Engineer: The target is an ATPase from Cyanobacteriota, possibly just one domain of it: MESIDDILAQLKSEYQDKDNPEQQKKQSSVKKEKAIEPKLPNLPPPASQKKSFSASNPEDALLSQIKAEFFQKDREEELKKQQQIQEEKIRQEQIKKQQRQALTREAEAWLKKLNPRSAEGLWFEEFAYSYSSKLEAAIDYLQALKET

The starting minibinder is: NKKKKKKKKKIIKRMKRFIKRMFKKIDKIEKSSDSSDSEDEAAIAEAQEVIARMITVIKTFAKKL

Predicted structure:
């Protein structure tokens, strides 16, 4: 690792014109269970809601009532699922916000400990030159270090 | 998002230039006659450690472009 040219060449090859080097393989041929969405012929939606059944026999009225009850129960379950999905999304956003707040506090503490005359301090000043604030630069710096 | 990528590329260019300057300084220390002084060795080791971190950060930034 002695030569400066070796390190610079390594950096060059990493962000060449090829923006995305993950053009590698496509394990897309591995989907053998196309969980075939049984998007079958969508079942007929419940008939128009204005459809009234003239149930001259009580058996037909009972069947209609049972059908409507099942349909309403399915709608309630679907709405509950959507609520659960939205609640989970909100929870994930709160977790991300807490993680960013924690990283922000870490960056503030790191800036306080940073010796501006040390080699790392001089490097950080050059790194932060293009940032609008040193805190924003420190957040990106620490995050990059954590992401190997 | 194109504006953000362009800003990251500028940062990477500045960091490459800074790394070249750091390597030139290390070269000068090694070429000035025989300084097997332990202070010089410590300074070189610190500079090399900082350069390794710089390369890690640059690699991470380039990967996200």
């Amino acid at each position: 690792m002695e030569s400066i040219d070796d390190i610079l060449a390594q950096l060059k090859s990493e962000y060449q014109d090829k923006d995305n080097p993950e053009q590698q393989k496509k394990q897309s041929s591995v989907k053998k269970e196309k969980a075939i969405e049984p998007k079958l012929p969508n079942l007929p939606p419940p008939a128009s809601q204005k459809k009234s059944f003239s149930a001259s026999n009580p058996e037909d009225a009972l069947l209609s009532q049972i059908k409507a009850e099942f349909f309403q129960k399915d709608r309630e379950e679907e709405l509950k699922k959507q609520q659960q999905i939205q609640e989970e999304k909100i929870r994930q956003e709160q977790i991300k916000k807490q993680q960013r707040q924690a990283l922000t506090r870490e960056a503030e503490a790191w800036l306080k400990k940073l010796n501006p005359r040390s080699a790392e301090g001089l490097w950080f000043e050059e790194f932060a030159y293009s940032y609008s604030s040193k805190l924003e630069a420190a957040i990106d710096y620490l995050q990059a270090l954590k992401e190997t | 998002n194109k504006k953000k990528k362009k800003k990251k590329k500028k940062i990477i260019k500045r960091m490459k230039r800074f790394i070249k300057r750091m390597f030139k300084k290390i070269d000068k220390i090694e070429k000035s006659s025989d300084s097997s002084d332990s202070e010089d060795e410590a300074a070189i080791a610190e500079a090399q450690e900082v350069i390794a971190r710089m390369i890690t950060v640059i690699k991470t930034f380039a990967k996200k472009l």

Analyst: All structures and effects on binding here are a model's predictions, plausible but not measured.

Engineer: What does M54I, in the binder's second helix, do?

Analyst: Computed binding stays about level, so the starting design remains the baseline. Isoleucine rests against the target's W123, as methionine does. The binder's E46 gains a hydrogen bond to the backbone of target A119, while its V57 loses touch with W123.

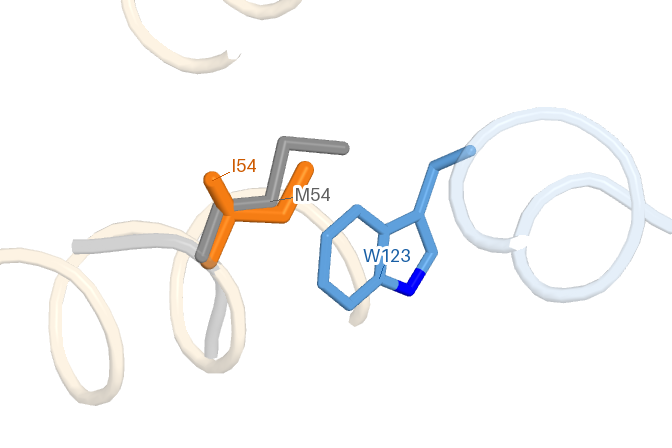
M54I beside target W123, with the old side chain in gray, the new one in orange and target residues in blue. In every panel, a dashed line is a polar contact in that particular model; the text counts only contacts that most of the models share.

Engineer: And R14L, in the first helix?

Analyst: That variant is inferior by the score and is dropped. Arginine lies against the target's Y129, but with leucine the model cannot place the binder reliably. The site may need a long side chain with a charged tip.

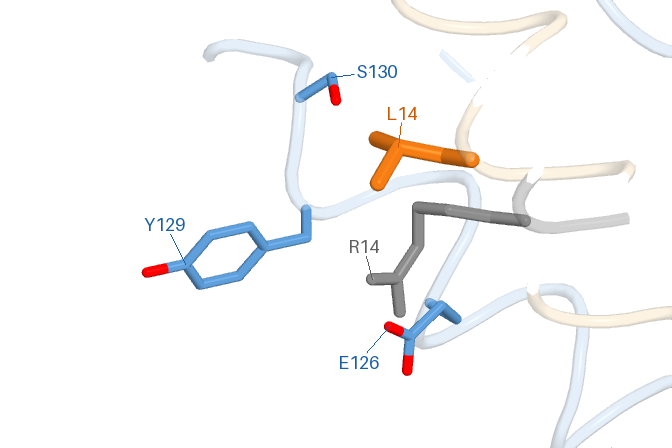
R14L with target E126, Y129 and S130.

Engineer: How does F23N, in the same helix, fare?

Analyst: It scores about the same, and the baseline stands. Phenylalanine covers the target's I4 and I7, whereas the small, polar asparagine finds no lasting partner. The binder shifts, and its A62 leaves target Y15. This hydrophobic contact appears dispensable.

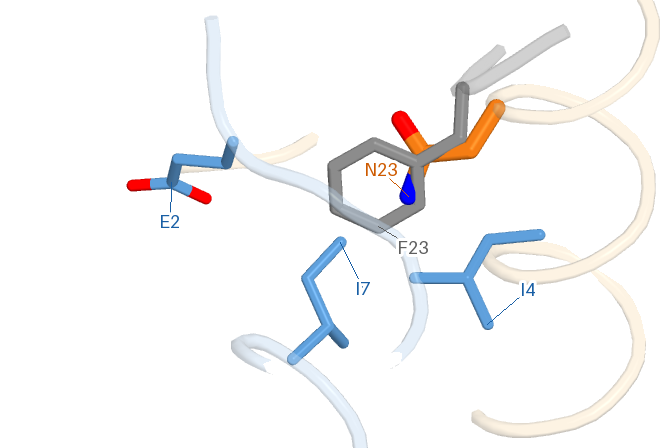
F23N with target E2, I4 and I7.

Engineer: What about K16Q, also in the first helix?

Analyst: Computed binding hardly moves, so lysine stays. It only grazes the target's K12, which suggests it contributes little. The glutamine variant's placement is uncertain, though, so its contacts cannot be read.

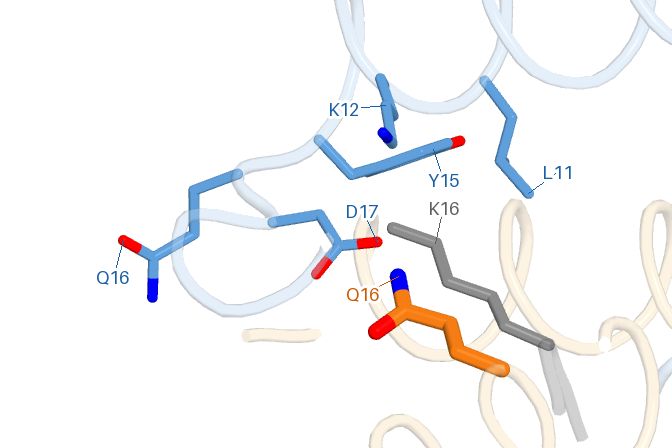
K16Q with target L11, K12 and Y15.

Engineer: Suppose N1S/K4E/K63R go in together, near the binder's two ends?

Analyst: Computed binding goes up, and this becomes the baseline. None of the three positions holds a consistent contact with the target, before or after. Elsewhere, the binder's F23 picks up target L8 and its A62 loses target Y15. The contacts don't explain the gain, and no single change can be credited.

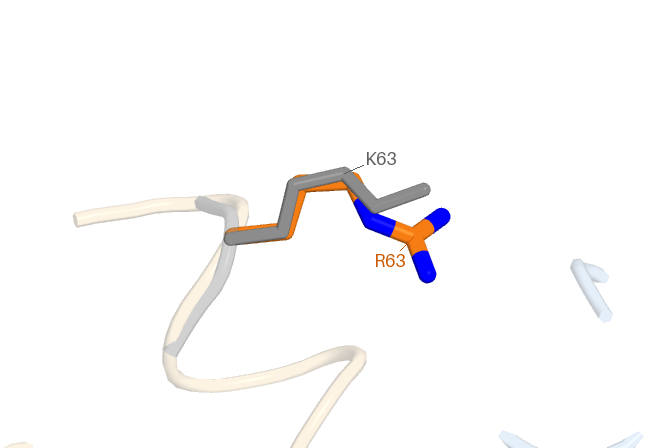
K63R, with the old binder overlaid on the new pose and no target residue near enough to draw.

Engineer: What comes of K16W/A47I/V57L, across both helices?

Analyst: The combination is inferior by the score and is set aside. In the baseline, K16 brushes the target's L11 and Y15, A47 has no regular partner, and V57 nestles among target Y141, A144 and L145. The variant has no dependable binding geometry. All three changes add bulk, so crowding is plausible, but the blame cannot be assigned.

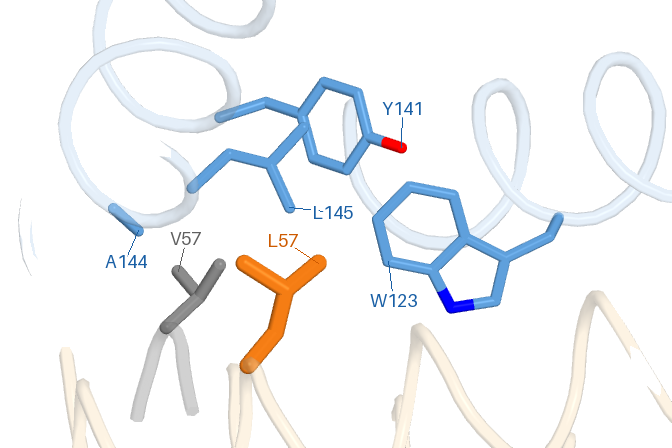
V57L with target W123, Y141, A144 and L145.

Engineer: How about F18W, in the first helix?

Analyst: The score shows no real difference, and the baseline is kept. Tryptophan meets the same target residues as phenylalanine: L122, W123 and E126. The binder's K7 also reaches target Y131. The site seems to accept either aromatic ring.

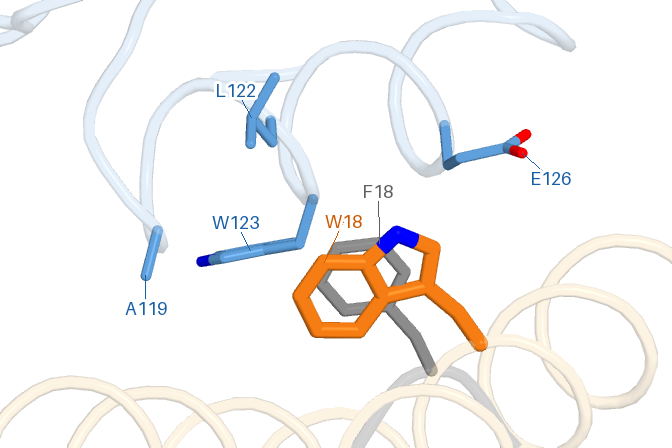
F18W with target A119, L122, W123 and E126.

Engineer: And K20R, two residues along?

Analyst: Computed binding is essentially unchanged, so it isn't adopted. Lysine skims the target's Y15, while arginine lies against target I4 in a shifted pose. The binder's K7 and A62 gain target Y131 and Y15, respectively. Added contacts evidently need not bring a predicted gain.

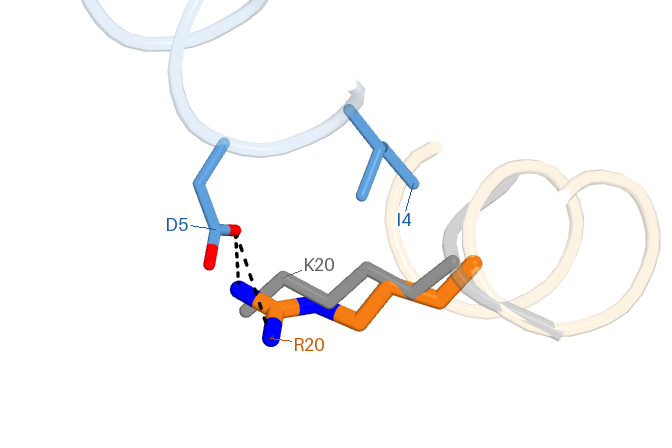
K20R with target I4 and D5, the old binder overlaid on the new pose.

Engineer: What happens with F23L?

Analyst: It ties with the baseline, which stays. Leucine retains phenylalanine's contacts with the target's I4 and L8. The binder's Q48 and I51 also meet I4, and its K7 meets target Y131. Since asparagine is tolerated too, position 23 seems to need neither a ring nor a hydrophobic side chain.

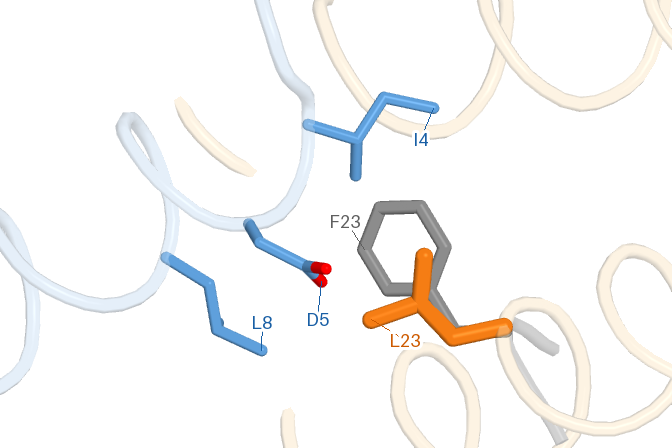
F23L with target I4, D5 and L8.

Engineer: Does K2R, at the start of the first helix, matter?

Analyst: Not appreciably by the score, so K2 remains. Neither side chain engages the target consistently, and both are positive. A salt bridge appears between the binder's R21 and target E126, without a computed benefit.

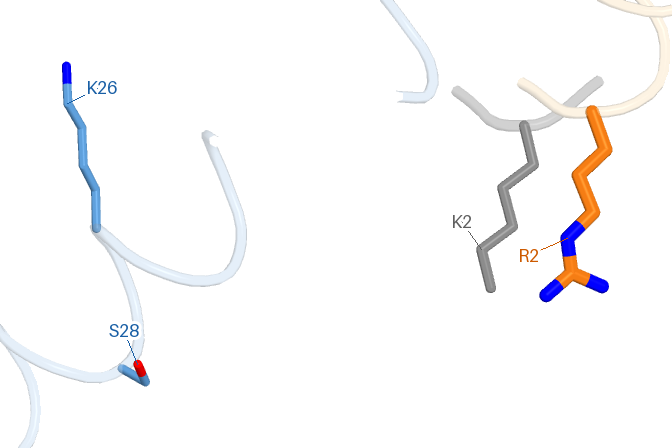
K2R with target K26 and S28.

Engineer: What does R14Y do?

Analyst: Computed binding goes down, and arginine is retained. In this baseline it lies along the target's E126 and Y129 and forms a salt bridge with E126. With tyrosine, the model settles on no clear arrangement. Neither leucine nor tyrosine can pair with glutamate by charge, which may explain both losses.

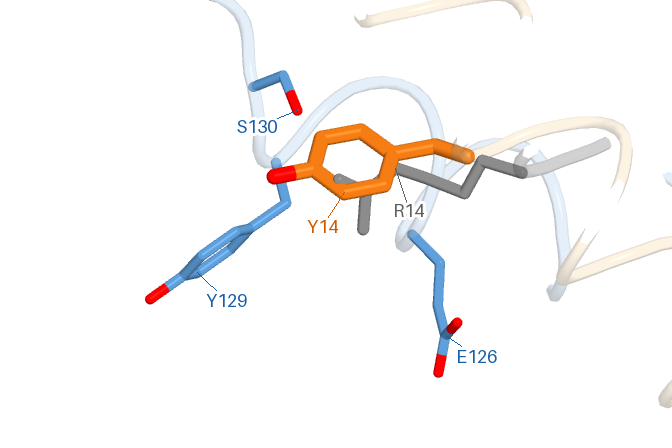
R14Y with target E126, Y129 and S130.

Engineer: And its neighbor, with M15A?

Analyst: This variant is superior by the score and takes over as the baseline. Methionine touches the target's W123 and F127, and alanine touches only W123. The binder's K7 gains target Y131, while its I11 loses target S130. A small, helix-favoring residue may sit more comfortably against these rings than a long, flexible one.

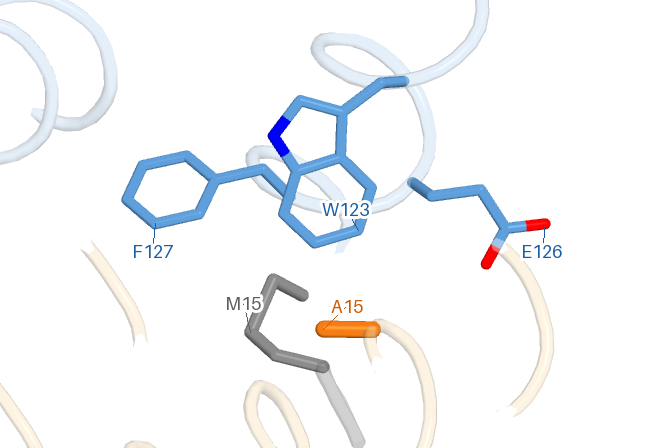
M15A with target W123, E126 and F127.

Engineer: What about R63Y, near the end of the second helix?

Analyst: Computed binding goes down sharply, so the change is discarded. R63 has no persistent partner on the target, yet with tyrosine the binder's position becomes uncertain. The contacts don't account for this. Losing a charged, soluble side chain might matter, but that is conjecture.

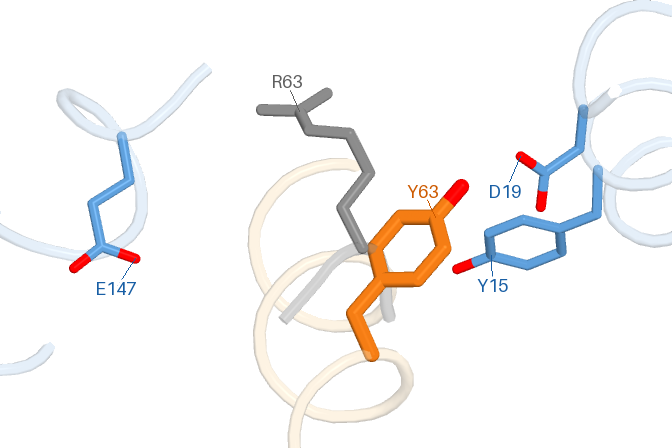
R63Y with target Y15, D19 and E147.

Engineer: How does M54I do on the present baseline?

Analyst: Here it is superior by the score and is carried forward. Position 54 still leans on the target's W123. The binder's I11 regains target S130, and its R53 adds close contact with target E120. The same change is neutral in the starting design, so its value seems to depend on the background. Perhaps the stiffer isoleucine fits better once A15, which also touches W123, has replaced methionine.

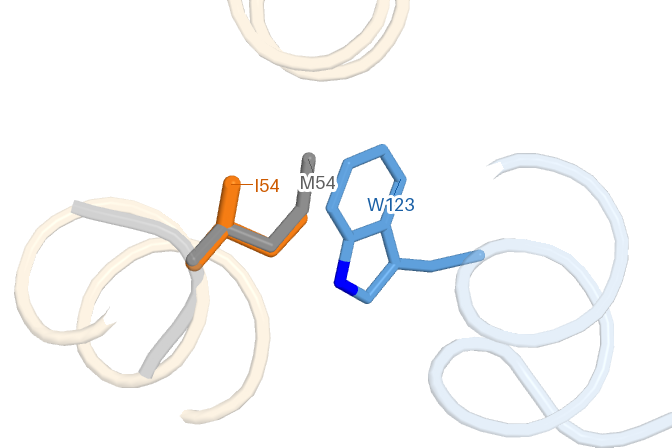
M54I beside target W123.

Engineer: What is the effect of E46N/R53E/T56I/V57A, all in the second helix?

Analyst: The variant is far inferior by the score and is not kept. In the baseline, E46 lightly touches the target's S118 and A119, and R53 meets target L145 and forms a salt bridge with E120. T56 lies against target L145 and T148, and V57 against Y141, A144 and L145.

No trustworthy pose emerges for the variant. Glutamate at 53 could repel the target's E120, and alanine at 57 could leave a hydrophobic gap, but neither change is tested alone.

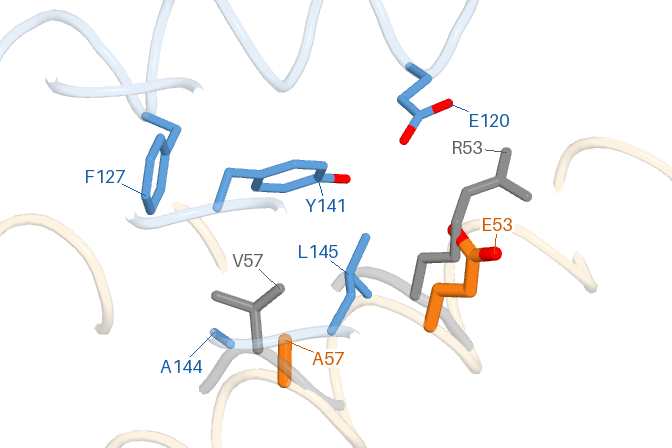
R53E/V57A with target E120, F127, Y141, A144 and L145, the variant overlaid on the earlier design's pose.

Engineer: And K7F/F18W/R53K/T60S, two in each helix?

Analyst: Computed binding goes up, making this the baseline. F7 takes over lysine's contacts with the target's S130 and Y131, where a ring may suit the tyrosine. W18 keeps target L122 and W123 and adds E126. K53 preserves the salt bridge to target E120 and the contact with L145. S60 still touches target A144, but trades threonine's hydrogen bond to that residue's backbone for one to E147.

Elsewhere, the binder's E46 hydrogen-bonds to the backbone of target A119, and its V50 reaches target W123. Its I11 loses target S130 and Y131, and its R14 loses Y129. F18W alone is neutral on an earlier baseline, and the credit here belongs to the set.

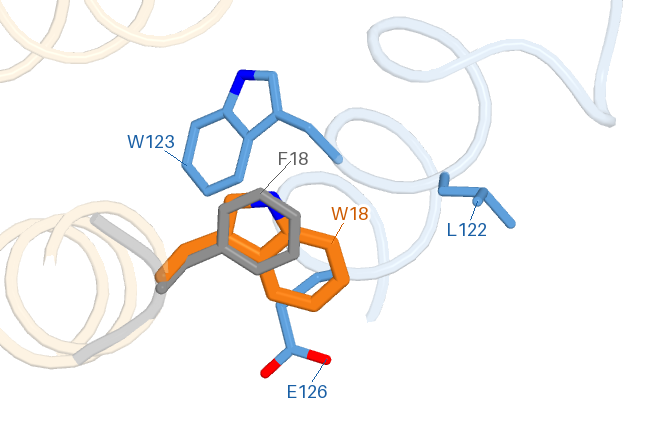
F18W with target L122, W123 and E126, the old binder overlaid on the new pose.

Engineer: Which design comes out best overall?

Analyst: This last one, which is far superior to the start by the score and has a confidently predicted interface. It carries N1S/K4E/K7F/M15A/F18W/R53K/M54I/T60S/K63R: SKKEKKFKKKIIKRAKRWIKRMFKKIDKIEKSSDSSDSEDEAAIAEAQEVIAKIITVIKSFARKL

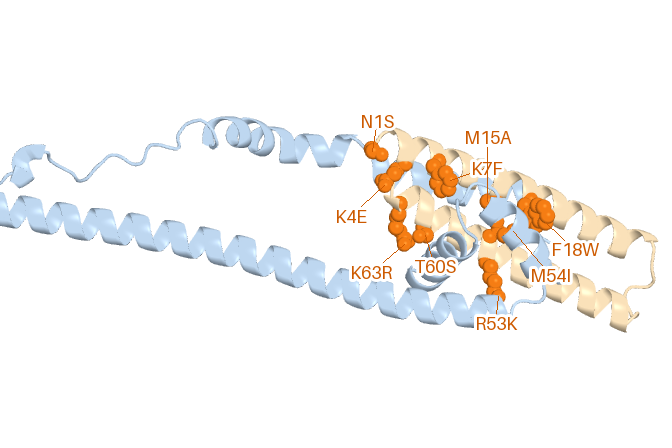
The whole final complex, with the target in pale blue, the binder in pale orange and side chains that differ from the start as orange spheres.

Engineer: So what does this target want from a binder?

Analyst: The predictions favor two helices covering a hydrophobic patch around the target's W123 and F127. W123 is met by a small residue at binder position 15, an aromatic at 18, valine at 50 and isoleucine at 54. The binder's hydrophobic I11, V57 and F61 cover F127, with the latter two also reaching target A144. At the edge, the binder's F7 lies against target Y131, while its I55, I58 and A62 meet target I7, L11 and Y15. Position 23 is forgiving.

Around that patch, the predictions favor positive side chains facing the target's glutamates: binder R14 with E126, arginine or lysine at 53 with E120, and K64 with E147, though position 64 is never varied. Polar residues at binder positions 46 and 60 supply hydrogen bonds.

They argue against leucine or tyrosine at binder position 14, and against tyrosine at 63 despite the lack of a contact there. Reversing the charge at 53 or resizing V57 also looks risky, although that evidence comes only from combined changes.